Scientist: What surface does the binder cover on this target, the antitoxin SocA-like Panacea domain-containing protein from an unclassified Actinoplanes?

Colleague: A mostly helical one, with aromatic and aliphatic patches among charged side chains. Both helices of the 74-residue minibinder lie against it. Every structure and binding outcome here is computed, not measured.

Scientist: The target sequence is MTFRNTYVAPMTTSASSVITAINTRRPGLKPAKQHMLMFFMQGHHLAWRDRALFDEPMHATERAVEIDASADSAEPQITDEAALNTIGYVIARYSALSPADLRTLIQASQPWQTATKPGSESRIEWAHLRDWFQRPDETDDPDDERPNRAEVAAAEAYLTSRARKLAAV

Our starting binder, the first reference, is SDEDERRRRYFLRQLYDALQLREALDKEAADGDDDDEDEEGGSRAERIARLRAFATQMIAFLESYLLRERRERQ

Structure prediction before any mutation:
Amino acid sequence: MTFRNTYVAPMTTSASSVITAINTRRPGLKPAKQHMLMFFMQGHHLAWRDRALFDEPMHATERAVEIDASADSAEPQITDEAALNTIGYVIARYSALSPADLRTLIQASQPWQTATKPGSESRIEWAHLRDWFQRPDETDDPDDERPNRAEVAAAEAYLTSRARKLAAV
Amino acid sequence: SDEDERRRRYFLRQLYDALQLREALDKEAADGDDDDEDEEGGSRAERIARLRAFATQMIAFLESYLLRERRERQ
Repeated sequence: MTFRNTYVAPMTTSASSVITAINTRRPGLKPAKQHMLMFFMQGHHLAWRDRALFDEPMHATERAVEIDASADSAEPQITDEAALNTIGYVIARYSALSPADLRTLIQASQPWQTATKPGSESRIEWAHLRDWFQRPDETDDPDDERPNRAEVAAAEAYLTSRARKLAAV
Repeated sequence: SDEDERRRRYFLRQLYDALQLREALDKEAADGDDDDEDEEGGSRAERIARLRAFATQMIAFLESYLLRERRERQ
């Protein structure tokens, strides 16, 4: 008799579990703002992990987005470190913005604009959301308007300059 | 690992975007024209200031994360 020396970590979670995690960290947010934060959580997670944080549909609405989340209270706590990192990152960066500011950022995004076109079901497609946040790496095509390699190199140069300034103290 | 490299490249791109956003907002503020969409959400100048503060906070957070990760990699 051997113990299974591995543990099973959930790789996906639910929109209800994410809402619970938001409420734990920022109590009192209204549902509309929670859903706008979840737009960024899903987009960043898709870009970082190439998989959805939650599978429930997200729709473009007049105000910004709405997520079809279950009201069940028996959702397990999120233990996946990648999911927790995404949630923490988005809350730390976006939660201080007003709902109007969040709406502005969401409405400027291609996945939201595509979902609002006539003939659409208003559904924000995960593939469009991933591409918007990820900026997929392109080849070394000289006709590429903004190659990701150049963007990464510029950010590295900035970090190197910052590190030298901080070390000189 | 390949996953660590992908994550690092992704966050570097986020840092690049935040730097570009701040630069673009600085250019908009220097324009000085306040068209004022004062229905709600505040003036154009107030929105620019809030979004610039957002970009600044994102830059600071990404700097801290990426510099710590660089030290751990050597």

Before I put R8Y on the order sheet, does it hurt binding?

Colleague: Yes, predicted binding suffers badly. Binder Arg8, in the first helix, forms a salt bridge with target Glu156. Tyrosine has no charge to offer, which may be why this candidate cannot be placed reliably.

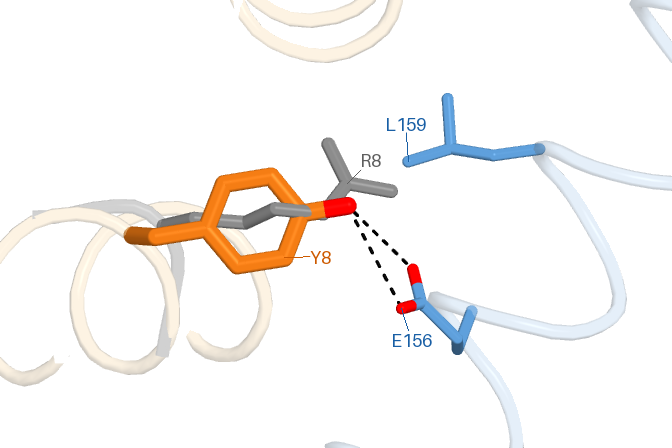
R8Y near target Glu156 and Leu159, with the old side chain gray, the new one orange and target residues blue. Each close-up shows one of several predicted models, with close polar atoms joined by dashes; the text goes by what most predictions agree on, which may be fewer bonds.

Scientist: True or false: Y16H binds less tightly than the reference.

Colleague: True, as predicted. Tyr16 in the first helix rests on target Glu151 and Ala154. The smaller, more polar histidine probably covers them less well, though its placement is uncertain.

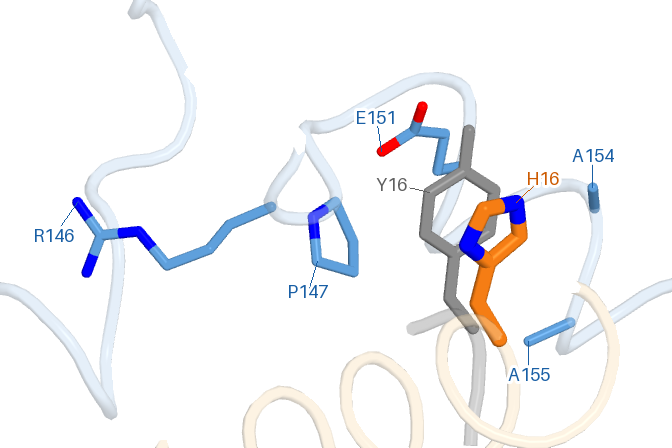
Y16H near target Glu151, Ala154 and Ala155.

Scientist: Explain what D17E/E63D/L67V does to binding.

Colleague: It severely impairs modelled binding, leaving no trustworthy arrangement. In the second helix, Glu63 hydrogen-bonds to target Tyr158 and pairs with Arg162, while Leu67 contacts target Leu159. Shorter side chains may not reach. Position 17 keeps its negative charge near target Glu151, and no single mutation can be blamed.

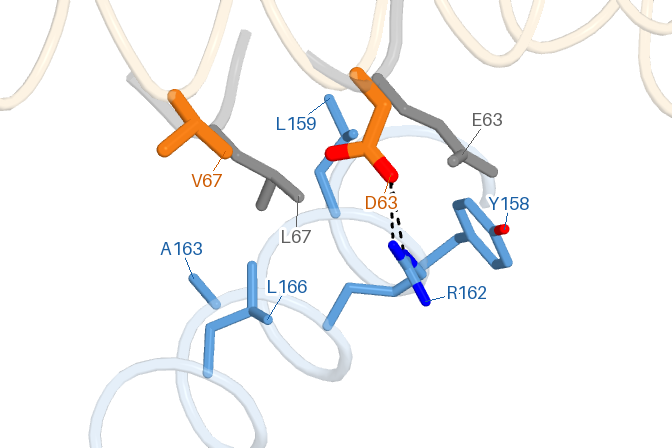
E63D and L67V near target Tyr158, Leu159 and Arg162.

Scientist: Would Q14R/D31A make a stronger or weaker binder?

Colleague: Stronger, by prediction, so it becomes the reference. In the first helix, Arg14 keeps glutamine's hydrogen bond to the backbone of target Phe133 and adds packing against that residue, despite the like charge of target Arg135 nearby. Binder Arg13 gains a salt bridge to target Asp137, while Leu12 loses target Val152. Position 31 makes no lasting contact, but could still contribute.

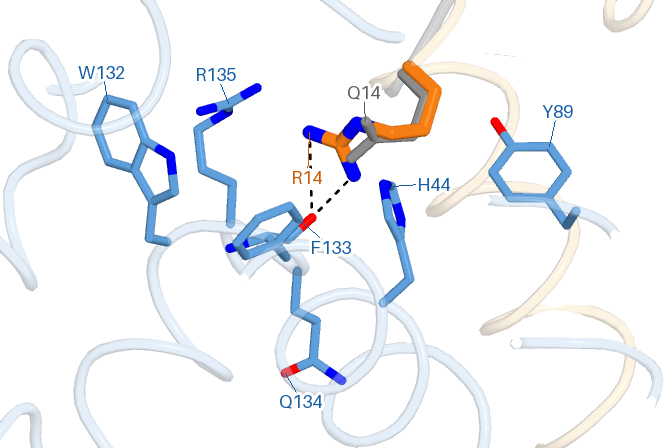
Q14R near target Phe133 and Arg135.

Scientist: Could E28K/R70M weaken the interaction?

Colleague: Yes, it is predicted to. Arg70, late in the second helix, makes a salt bridge with target Glu156 and a hydrogen bond with Thr160. Methionine trades both for nonpolar contact with target Leu159, probably a poor exchange. Position 28 stays off the interface, though its charge reversal may matter.

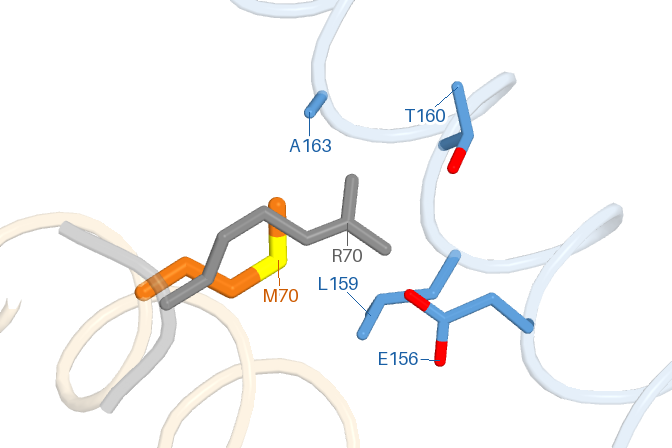
R70M near target Glu156, Leu159 and Thr160.

Scientist: Before I order E40D, does it hurt binding?

Colleague: Yes, predicted binding drops steeply, and the complex becomes uncertain. Glu40 sits in the binder's loop with no persistent target contact, so the contacts don't explain this.

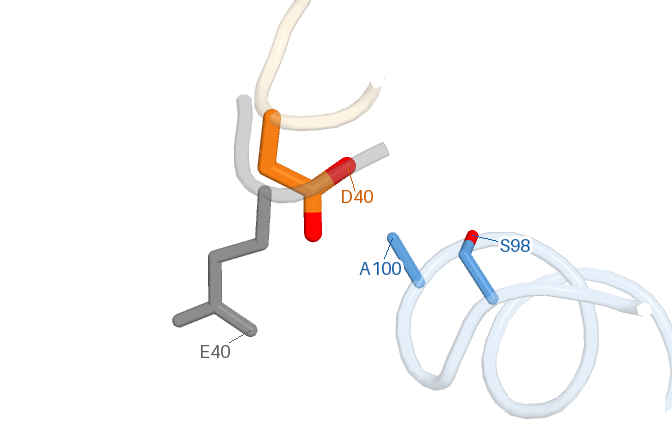
E40D near target Ser98 and Ala100.

Scientist: True or false: F61L binds less tightly than the reference.

Colleague: True, far less tightly in the prediction, with no dependable fit. Phe61 in the second helix lies against target Tyr89 and Arg93. A flat ring may suit those flat side chains better than branched leucine does.

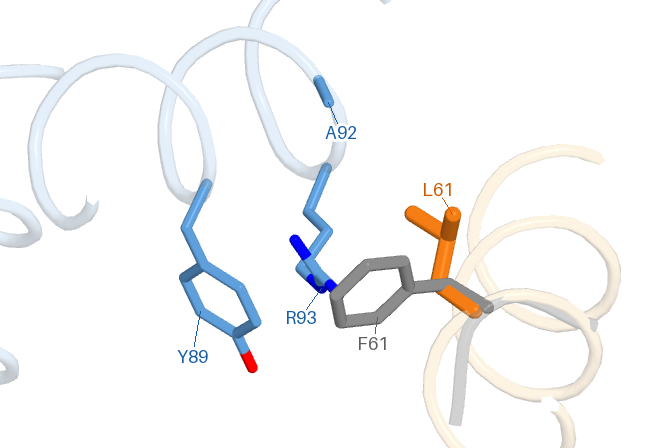
F61L near target Tyr89 and Arg93.

Scientist: What does L12K/F54Y/F61Q do to binding?

Colleague: It greatly impairs computed binding, and the binder's position is unresolved. Leu12 contacts target Ala155 and Glu156; Phe54, in the second helix, contacts target Arg93, Tyr94, Leu97 and Leu105; and Phe61 loses its ring again. Making three packing residues more polar plausibly costs too much, though their shares are unknown.

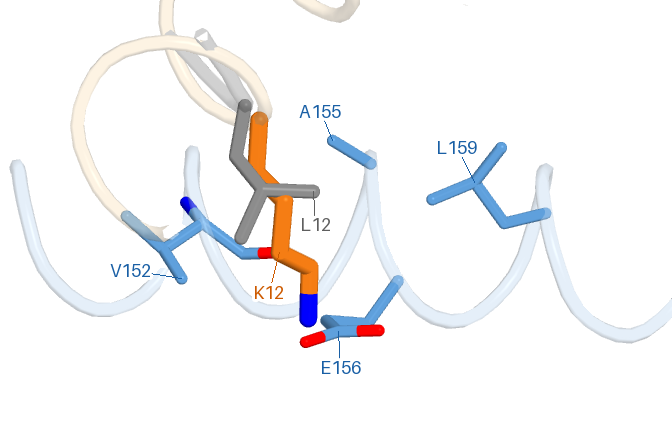
L12K, laid onto the earlier design's pose, near target Ala155 and Glu156.

Scientist: Would you call R7Q/R47V/M58E stronger or weaker?

Colleague: Stronger in the model, and it is the new reference. In the second helix, Glu58 turns methionine's packing against target Arg93 into a salt bridge. Val47 settles on target Thr104, where arginine only grazed Asp101. Binder Arg50 and Leu51 add packing nearby. Those gains seem to outweigh position 7 leaving target Trp48 and Phe54 leaving target Arg93, but the credit is joint.

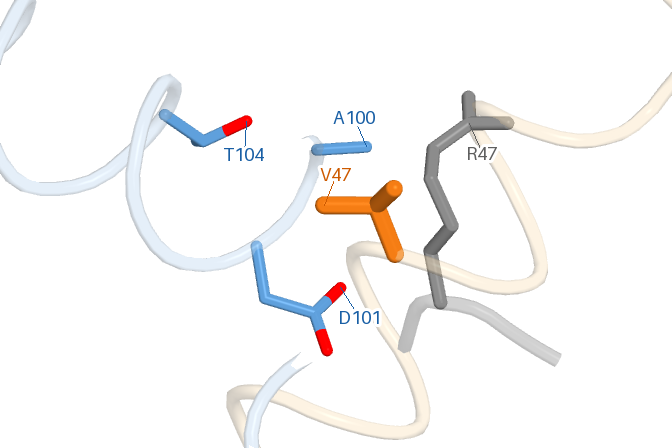
R47V near target Asp101 and Thr104.

Scientist: Could L12W/R14F/L21V weaken the interaction?

Colleague: Yes, the predicted weakening is large, with no credible docking. All three sit in the first helix. Tryptophan may crowd target Ala155 and Glu156, and phenylalanine cannot make Arg14's side-chain hydrogen bond to target Phe133. Leu21 only brushes target Leu105.

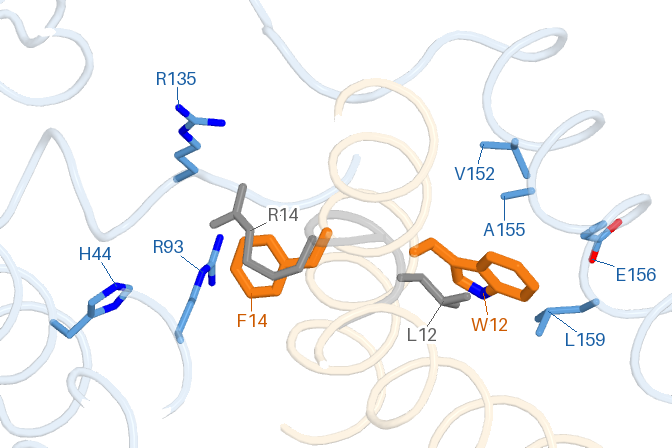
L12W and R14F near target His44, Arg135, Ala155 and Glu156.

Scientist: Before R6K/E40D/G42S goes on the order sheet, does it hurt binding?

Colleague: No, it is predicted to help, and becomes the reference. Asp40 forms a salt bridge with target Arg103, and binder Leu21 now packs against target Leu105. Position 6, in the first helix, shifts its faint contact from target Gln134 to Trp48, and loop Ser42 makes no stable one. Binder Arg13 loses a hydrogen bond to the backbone of target Arg135. Since E40D fares badly alone, its effect apparently depends on the surrounding sequence.

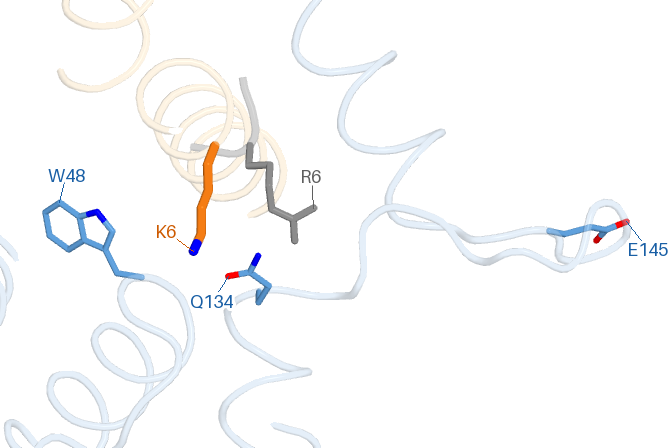
R6K near target Trp48 and Gln134.

Scientist: True or false: L62Y binds less tightly than the reference.

Colleague: False; it is predicted to bind more tightly and is carried forward. Leu62 in the second helix has no regular partner, whereas tyrosine reaches target Tyr89 with a hydrogen bond. Binder Glu63 also gains packing against target Leu159. This mutation comes alone, so it earns the credit, probably through its added reach and hydroxyl.

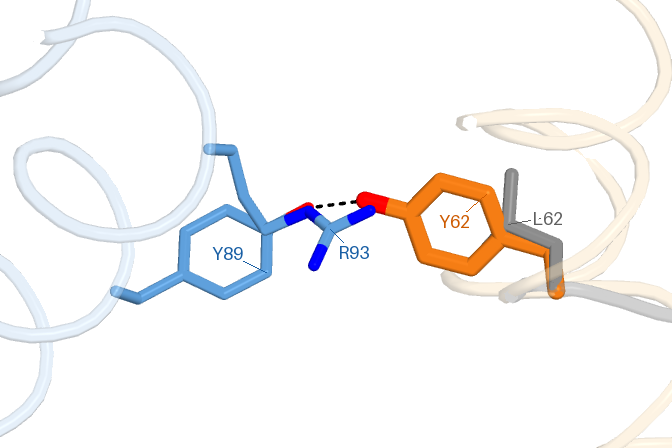
L62Y near target Tyr89 and Arg93.

Scientist: Explain the effect of I59M/F61L.

Colleague: It sharply impairs predicted binding. Ile59 in the second helix sits firmly against target Tyr158, which methionine scarcely meets. Leu61 still contacts target Arg93, but its earlier showing suggests it replaces the ring poorly. Binder Lys6 and Arg13 also lose hydrogen bonds to the target's backbone.

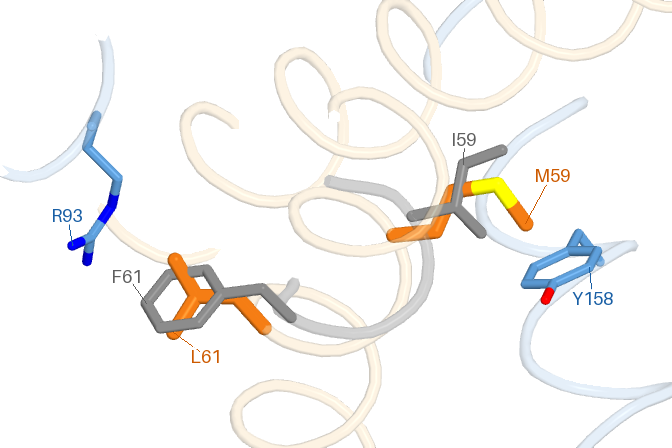
F61L and I59M near target Arg93 and Tyr158.

Scientist: Is D4E/Q57E a stronger or weaker binder?

Colleague: Neither; predicted binding is comparable, and the reference stays. Position 4 has no consistent contact, and position 57 only skims target Arg93 either way. Binder Arg13 loses a salt bridge with target Glu151, and Glu63 its packing against target Leu159, at little apparent cost.

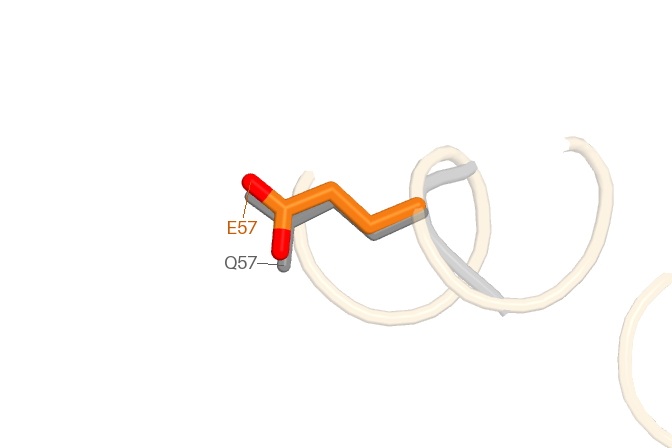
Q57E, with no target residue close enough to be drawn.

Scientist: Could D40L/R70F weaken the interaction?

Colleague: Yes, the model expects weakening. Leu40 swaps a hydrogen bond to the backbone of target Ala100 for packing against Pro99, Ala100 and Arg103. Phe70 reaches target Ala163 but gives up Glu156, Leu159 and Thr160. As with Met70, nonpolar contact seems not to repay lost polar bonds, although neither replacement comes alone.

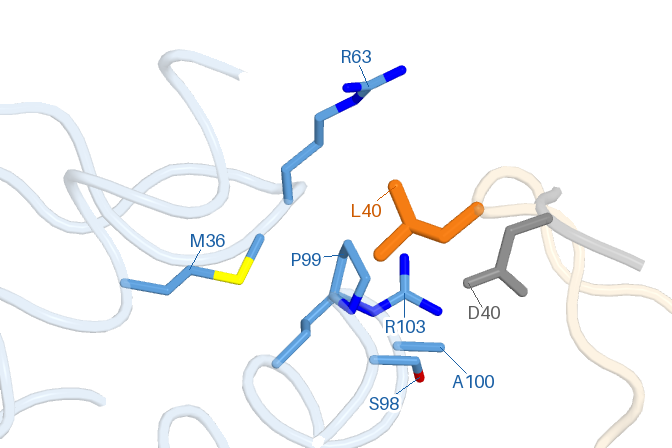
D40L near target Pro99, Ala100 and Arg103.

Scientist: Before I order R50Y/I59V/E63R, does it hurt binding?

Colleague: Yes, predicted binding suffers heavily, and no convincing complex emerges. Tyrosine cannot keep Arg50's salt bridge with target Asp101, and valine offers target Tyr158 less surface. Arginine at binder position 63 would face target Arg162, likely turning attraction into repulsion. Any of these could contribute.

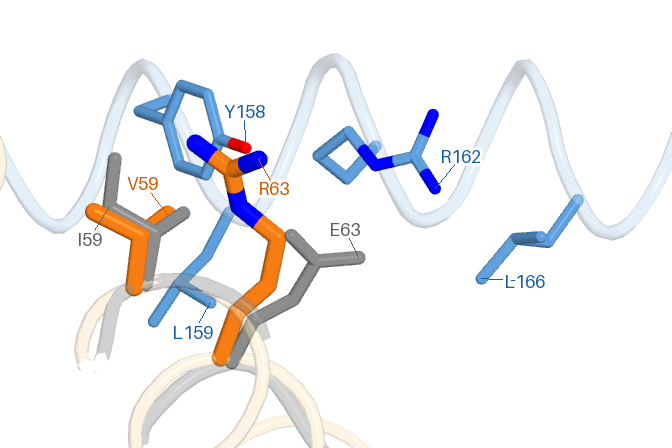
E63R and I59V, laid onto the earlier design's pose, near target Tyr158 and Arg162.

Scientist: True or false: D17W/D38L/L51M binds less tightly than the reference.

Colleague: True, by a wide predicted margin. Leu51 nestles among target Leu97, Asp101, Thr104 and Leu105, while methionine just grazes Leu97. In the loop, Leu38 loses aspartate's contact with target Ala100 and its salt bridge to Arg103. Trp17 gains packing against target Glu151, and the second helix gains some around target Tyr89 and Arg93, apparently too little to compensate.

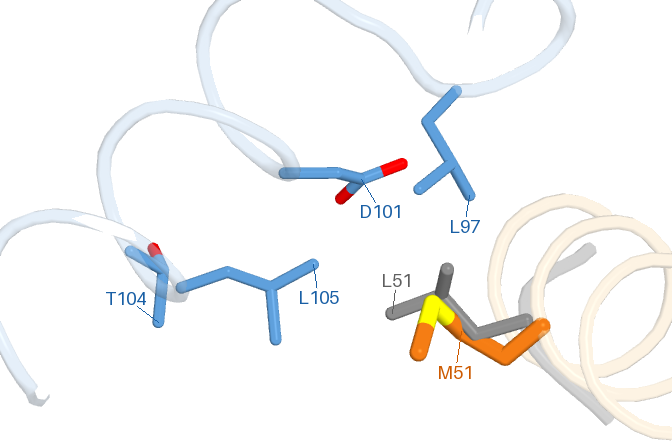
L51M near target Leu97, Asp101, Thr104 and Leu105.

Scientist: What does R9N/Y10I/F54Q do to binding?

Colleague: It strongly impairs modelled binding, leaving the placement in doubt. In the first helix, Arg9 pairs with target Asp137, and Tyr10 hydrogen-bonds to target His44 while contacting Ala47, Trp48 and Gln134. Phe54 lies against target Tyr94 and Leu97. Removing a charge and two rings together probably strips away too much.

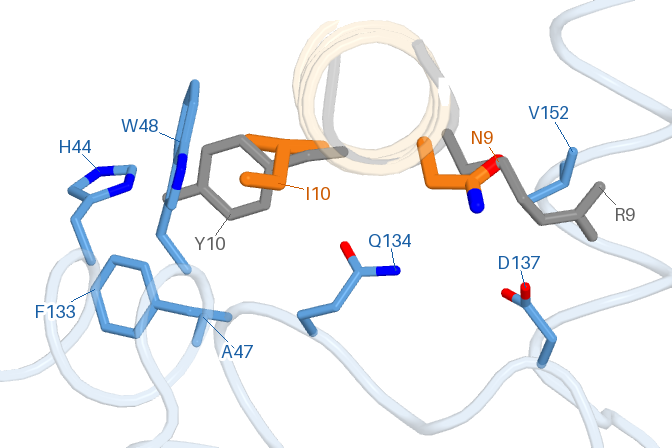
Y10I and R9N, laid onto the earlier design's pose, near target His44, Trp48 and Asp137.

Scientist: Which design comes out best overall?

Colleague: The L62Y candidate, carrying R6K/R7Q/Q14R/D31A/E40D/G42S/R47V/M58E/L62Y. It has a confidently modelled interface and is predicted to bind far better than the start.

Its sequence is SDEDEKQRRYFLRRLYDALQLREALDKEAAAGDDDDEDEDGSSRAEVIARLRAFATQEIAFYESYLLRERRERQ

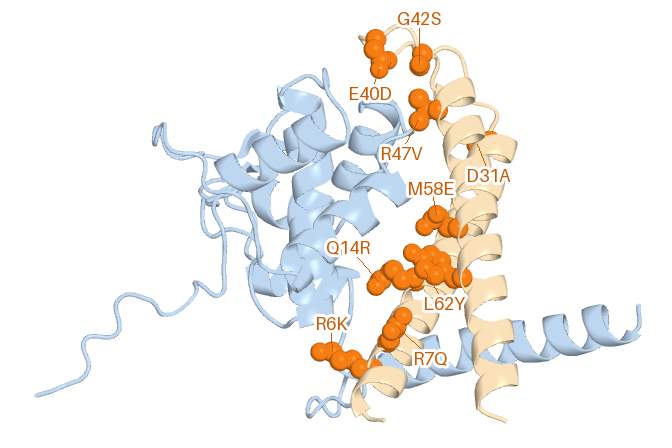
The whole final complex, with the target pale blue, the binder pale orange and side chains that differ from the start as orange spheres.

Scientist: So what does this target want from a binder?

Colleague: The predictions favor a nonpolar core edged with matched charges. Single mutations support binder Arg8 opposite target Glu156, Tyr16 over target Glu151 and Ala154, Phe61 against target Arg93, and Tyr62 reaching target Tyr89.

Combined mutations give less certain support to rings at binder positions 10 and 54, leucines at 12, 51 and 67, valine at 47 and isoleucine at 59. They also favor binder arginines at 9, 14, 50 and 70, and acids at 38, 58 and 63 facing target Arg103, Arg93 and Arg162.

The predictions argue against trading salt bridges for nonpolar bulk, shrinking or polarizing well-packed side chains, and assuming that a conservative loop mutation behaves the same in every background.